Much of this binding site is greasy helix surface, with leucines and isoleucines set among acidic and basic side chains. A binder has to cover the hydrophobic parts without stranding charges or backbone groups that would otherwise be content in water. The target was the UPF0122 protein QP433_04025 from Facklamia hominis, and the starting binder had 67 residues in two helices joined by a loop. All structures and outcomes here were computed and would need experiments to confirm them.

Target sequence: MTLEKTVYMNKLLSFYQDLLTEKQQAIMRDYYEEDYSLAEISQNQGISRQGVHDHVRRSEQALLELESVLHLAQKSDQRLANYRHLESIIDRPTEASHLLKQLIQEEMNL

Starting binder: GRALRRLLRGQRRIRRRIYRALERIAELVERQTDEDEVRRIKRAIERIRRREREWDALLEEIEEALR

Each step changed the binder and was compared with the baseline, the best design up to that point.

## Step 1: Position 58

Carrying Leu58 to Tyr, the binder was predicted to bind better, and it became the baseline. On the second helix, leucine had only grazed the target's His71. Tyrosine hydrogen-bonded to the backbone of target Val69, which may have outweighed the few contacts lost elsewhere.

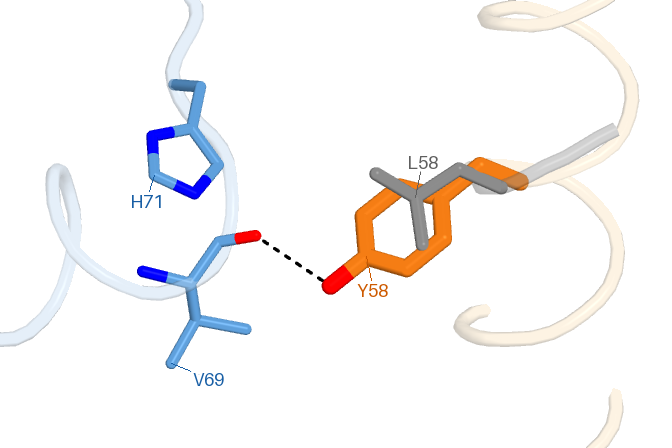
Leu58 to Tyr near target Val69 and His71, with the old side chain gray, the new one orange and the target's residues blue. Here and below, any dashes link polar atoms that lie close in one sampled model; only those that persist from model to model count as bonds in the text.

## Step 2: Positions 21, 40, 55 and 58

With Ala21 to Leu, Arg40 to Phe, Trp55 to Glu and Tyr58 to Phe, predicted affinity fell, so the baseline stayed. Glu55 formed a salt bridge with target Arg79 but gave up tryptophan's contact with Leu70 and His71, and binder Glu52 lost its own bridge to that arginine. Phe58 lacked the hydroxyl for the backbone bond, Phe40 left target Ile89, and Leu21 only brushed Leu103. No single change could be blamed.

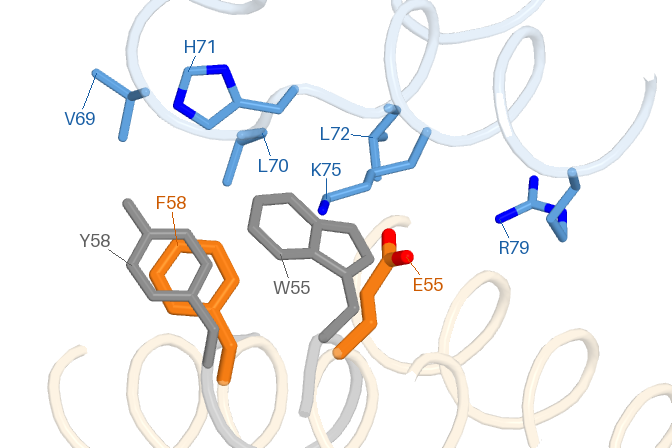
Trp55 to Glu and Tyr58 to Phe near target Val69, Leu70, His71 and Arg79.

## Step 3: Position 48

For Ile48 to Tyr, the verdict was a predicted gain, and the change was kept. Isoleucine had rested against the target's Asn82 and Tyr83. Tyrosine lay against Asn82 and Leu86 and hydrogen-bonded to His85, so a ring with a polar tip seemed to suit this mixed patch.

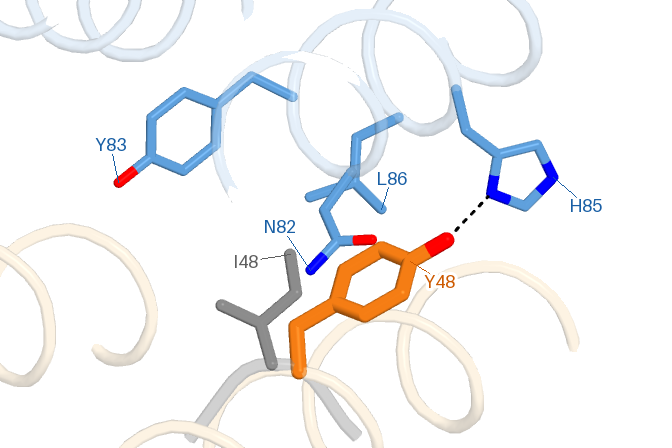
Ile48 to Tyr among target Asn82, Tyr83, His85 and Leu86.

## Step 4: Position 25

If tested, Ile25 to Leu was expected to come out about level with the baseline, and it was not adopted. Both isomers reached from the first helix to the target's Leu99 and Leu100. Leucine added Ala96, to no clear benefit.

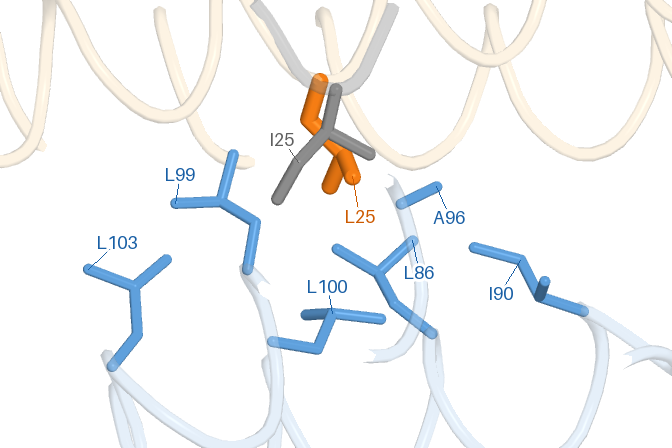
Ile25 to Leu facing target Ala96, Leu99 and Leu100.

## Step 5: Positions 25, 32 and 33

Together, Ile25 to Leu, Gln32 to Glu and Thr33 to Phe seemed to help predicted binding, and all entered the baseline. Gln32 had skimmed target Thr94, whereas Glu32 hydrogen-bonded to it and to the backbone of Glu95 and Ala96. Those residues begin a helix, where exposed backbone NH groups generally welcome an acid.

In the binder's loop, Phe33 covered target Ile90, Arg92 and Thr94, where threonine had made no lasting contact. Leu25 traded Leu100 for Ile90 and Ala96, but since it had been neutral alone, the gain probably involved the other changes.

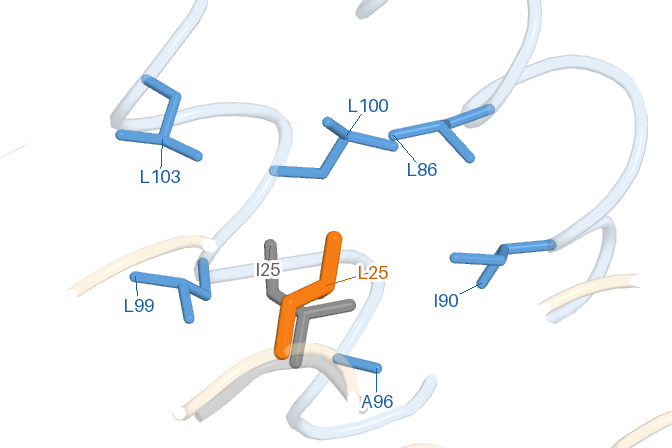
Ile25 to Leu near target Ile90, Ala96, Leu99 and Leu100.

## Step 6: Position 37

With Glu37 to Asp, the binder was predicted to bind much like the baseline, which stayed. The shorter acid lost the salt bridge to target Arg92, suggesting that this pairing was worth little.

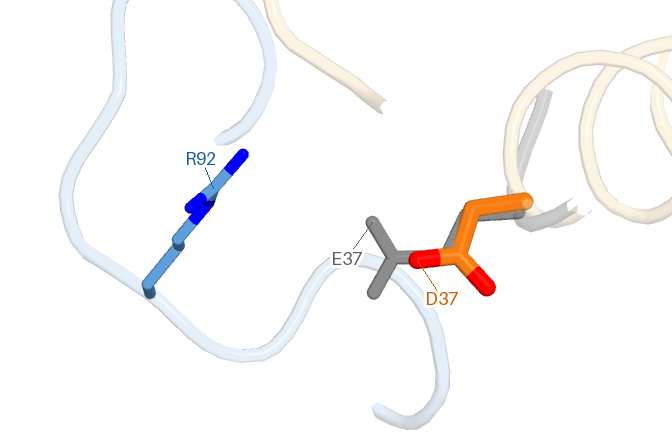
Glu37 to Asp near target Arg92.

## Step 7: Positions 44, 48 and 59

Given Ala44 to Met, Tyr48 to Phe and Leu59 to Phe, predicted affinity held steady, and none was kept. Met44 pressed against target His85, Leu86 and Ile89, and Phe59 against Leu70 and Leu72, all only grazed before. Phe48 gave up the His85 hydrogen bond while gaining Arg79 and Tyr83. Binder Leu25 and Val29 also left target Ile90, so gains and losses may have cancelled.

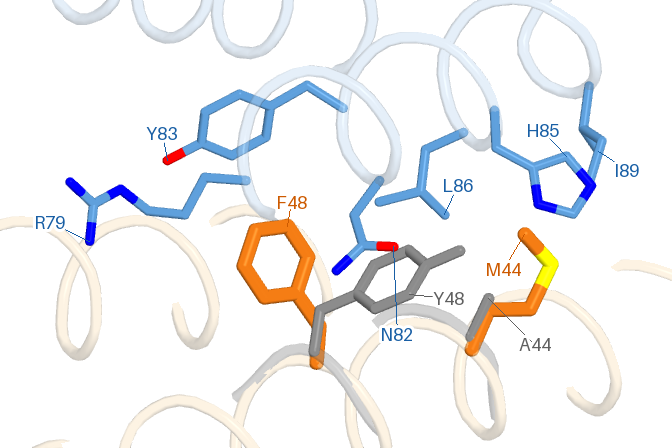
Tyr48 to Phe and Ala44 to Met near target Asn82, His85, Leu86 and Ile89.

## Step 8: Position 32

The verdict on Glu32 to Leu was a large predicted loss, and glutamate stayed. Leucine merely brushed the target's Thr94 and Ala96, with all of glutamate's hydrogen bonds gone and nearby packing loosened. A hydrocarbon probably had little to offer this polar helix end.

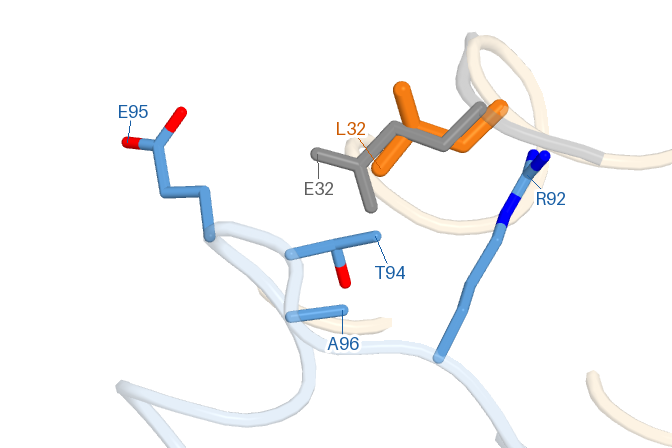
Glu32 to Leu beside target Thr94, Glu95 and Ala96.

## Step 9: Positions 24, 29, 32 and 41

A binder with Arg24 to His, Val29 to Pro, Glu32 to Gln and Ile41 to Gly was expected to fall far behind, and it was dropped. It could not be placed reliably on the target, so its contacts were unknown. The old residues had engaged target Ile89, Ile90, Leu99 and Thr94 through Ala96. Proline and glycine both tend to destabilize helices, which may have contributed.

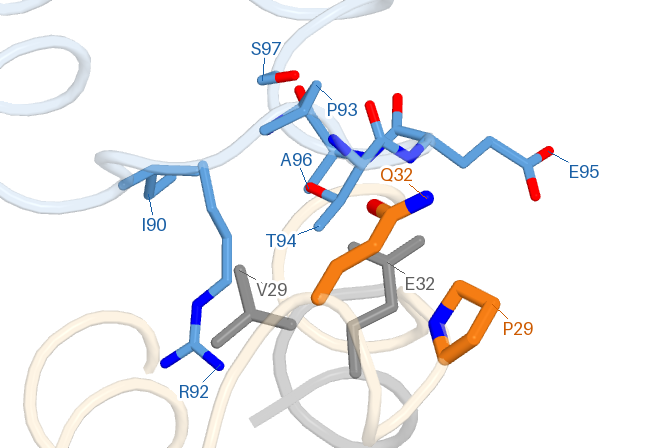
Glu32 to Gln and Val29 to Pro near target Ile90, Thr94, Glu95 and Ala96, with the variant laid onto the earlier design's pose.

## Step 10: Position 52

Glu52 to Gln seemed to do little to predicted binding, leaving the baseline in place. Glutamine still lay against target Arg79 but lost the salt bridges to it and Lys75. Such pairs often earn little because water competes for both charges.

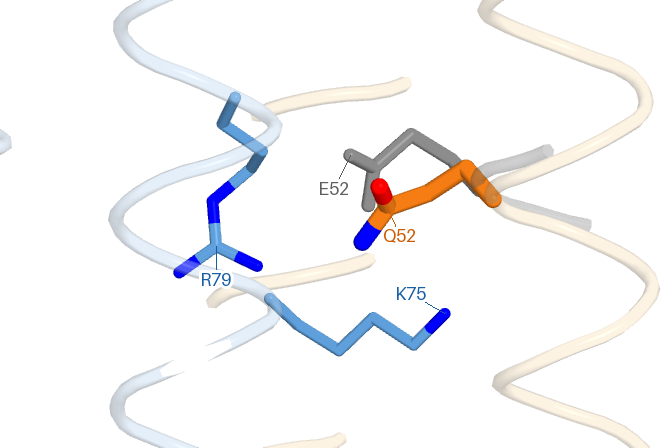
Glu52 to Gln near target Lys75 and Arg79.

## Step 11: Positions 3, 14, 55 and 61

Carrying Ala3 to Leu, Ile14 to Arg, Trp55 to Asn and Glu61 to Gly, the binder was predicted to bind better, and it became the baseline. Where isoleucine had made no steady contact, Arg14 formed a salt bridge with target Glu107, though it also approached the positive Arg79. Asn55 kept only Lys75 of tryptophan's target partners. Position 3 still grazed the target and position 61 stayed clear. The new bridge was a plausible contributor, but was never tried alone.

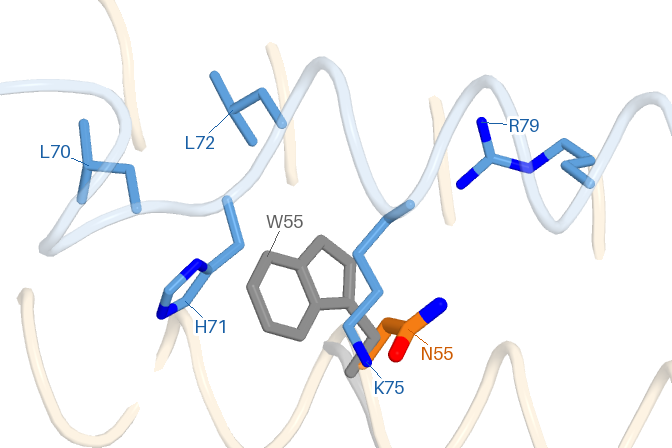
Trp55 to Asn near target Leu70, His71 and Lys75.

## Step 12: Position 34

With Asp34 to Asn, affinity was expected to hold steady, and the change was not kept. This loop residue lost only a glancing contact with target Arg92.

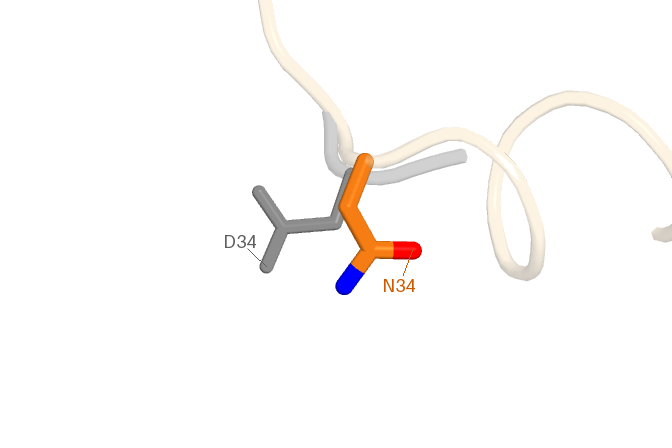
Asp34 to Asn, with no target residue close enough to be drawn.

## Step 13: Position 32

Glu32 to Asp earned a neutral predicted verdict, so glutamate remained. Aspartate kept a backbone hydrogen bond with target Arg92 but lost those to Thr94, Glu95 and Ala96, while binder Arg31 gained a salt bridge to Glu95. The contacts did not fully explain this tolerance. Set beside the leucine result, it suggested that negative charge mattered more than the exact bonds.

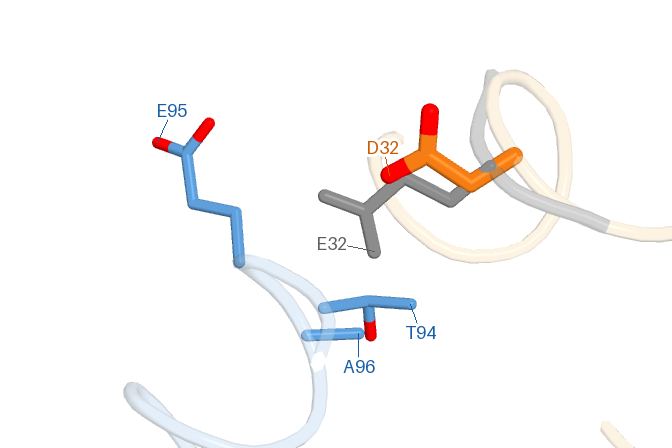
Glu32 to Asp beside target Thr94, Glu95 and Ala96.

## Step 14: Positions 21, 51, 55 and 61

The combination of Ala21 to Ser, Arg51 to Gln, Asn55 to Met and Gly61 to Asp was expected to finish level with the baseline, and was set aside. The first three kept their respective target partners, Leu103, Asn82 and Lys75, and position 61 still had none.

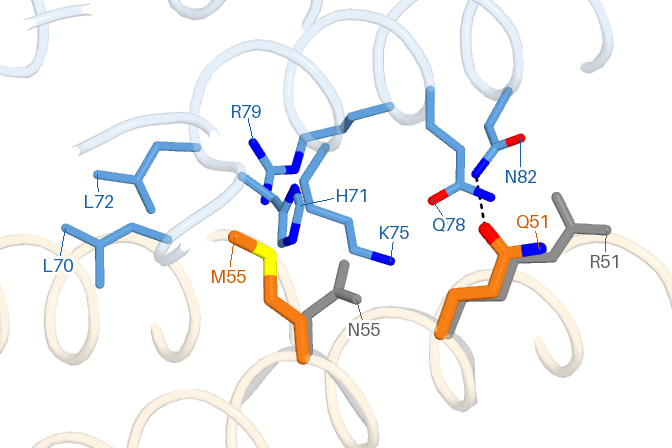
Asn55 to Met and Arg51 to Gln near target Lys75 and Asn82.

## Step 15: Positions 17, 18, 33 and 37

Arg17 to Glu, Ile18 to Phe, Phe33 to Leu and Glu37 to Leu seemed to hurt predicted binding badly, and were discarded. Salt bridges to target Glu106 and Arg92 vanished, as did binder Arg14's bridge to Glu107. Leu33 only skimmed the target loop that phenylalanine had covered, while Phe18 added target Tyr83. Since losing the Arg92 bridge had been harmless in step 6, the other changes were likelier causes.

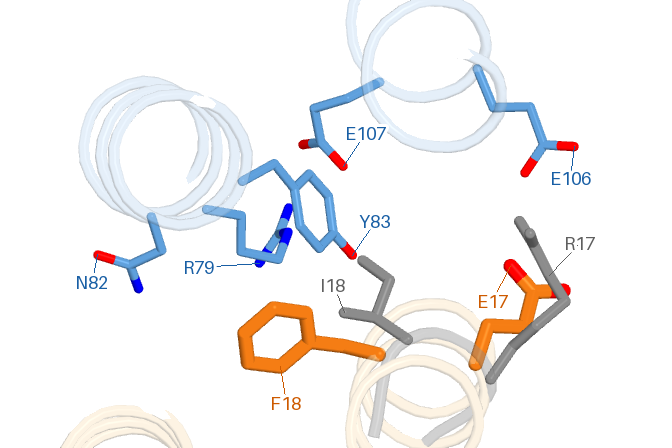
Ile18 to Phe and Arg17 to Glu near target Arg79, Tyr83, Glu106 and Glu107.

## Step 16: Positions 25, 32 and 40

Bearing Leu25 to Tyr, Glu32 to Gln and Arg40 to Ser, the binder was predicted to bind far worse, so the baseline stood. Tyr25 added target Leu86 and Leu100, but binder Val29 and Ile41 lost Ile90, perhaps pushed off by the ring. Gln32 kept only the hydrogen bond to target Thr94, and Ser40 left Ile89. Crowding and the missing charge were both plausible causes.

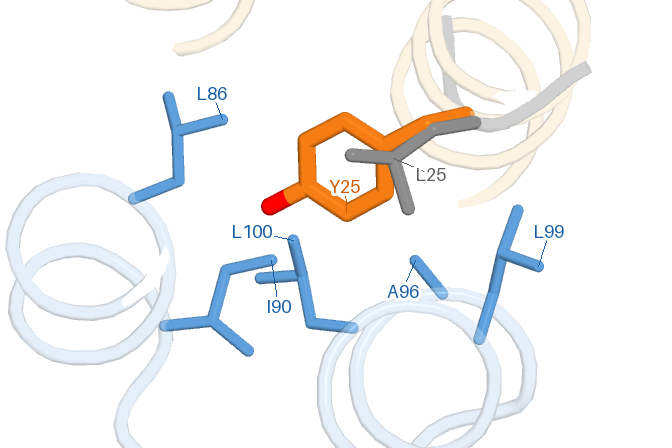
Leu25 to Tyr among target Leu86, Ile90, Ala96, Leu99 and Leu100.

## Step 17: Positions 5, 16 and 38

With Arg5 to Val, Arg16 to Glu and Val38 to Ala, predicted affinity stayed about the same, and the baseline was retained. None of these positions held steady contact with the target before or after.

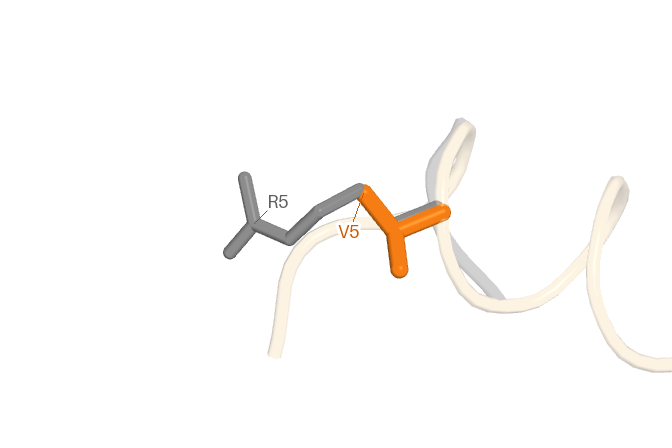
Arg5 to Val, with no target residue close enough to be drawn.

## Step 18: Positions 11, 18 and 51

For Gln11 to Trp, Ile18 to Phe and Arg51 to Ser, the verdict was a predicted loss, and none was adopted. Trp11 met the same target residues as glutamine, Phe15 and Leu72. Phe18 shifted from Arg79 to Leu103 and Glu106, and Ser51 lost the hydrogen bond to Asn82. As in the other variant with Phe18, binder Arg14 lost target Glu107, hinting that the ring disturbed that pairing.

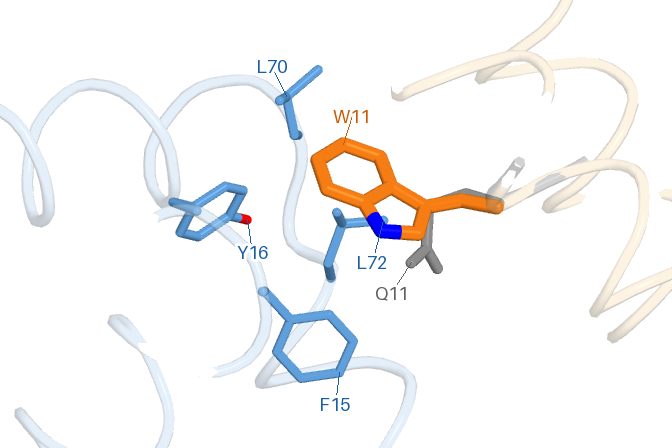
Gln11 to Trp near target Phe15 and Leu72.

## What this target wants

The best design was the one from step 11, carrying the changes from steps 1, 3, 5 and 11. It was predicted to bind far better than the start, with a confidently modelled interface.

Final binder: GRLLRRLLRGQRRRRRRIYRALERLAELVEREFDEDEVRRIKRAIERYRRRERENDAYLEGIEEALR

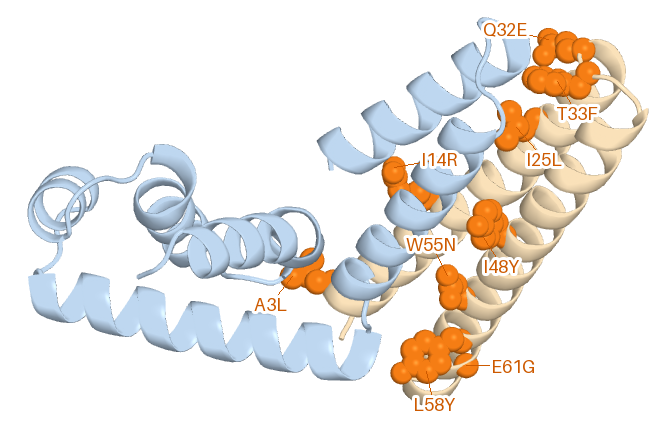
The whole final complex, with the target pale blue, the binder pale orange and side chains that differ from the start as orange spheres.

The predictions favored an acid at binder position 32, Glu or Asp, near the start of the target helix at Glu95. They also favored tyrosines at 48 and 58, able to hydrogen-bond to target His85 and the Val69 backbone. Aliphatic side chains at binder positions 25, 28, 29, 41 and 45 covered the target's patch around Leu86, Ile89, Ile90 and Leu99, with Leu or Ile serving at 25. Phe33 over the target loop and Arg14 facing Glu107 belonged to improved designs, though neither was isolated. The salt bridges from binder positions 37 and 52 appeared dispensable.

The predictions argued most directly against leucine at 32. With less certainty, because these came in groups, they disfavored glutamine there, aromatic rings at 18 and 25, and helix breakers at 29 and 41.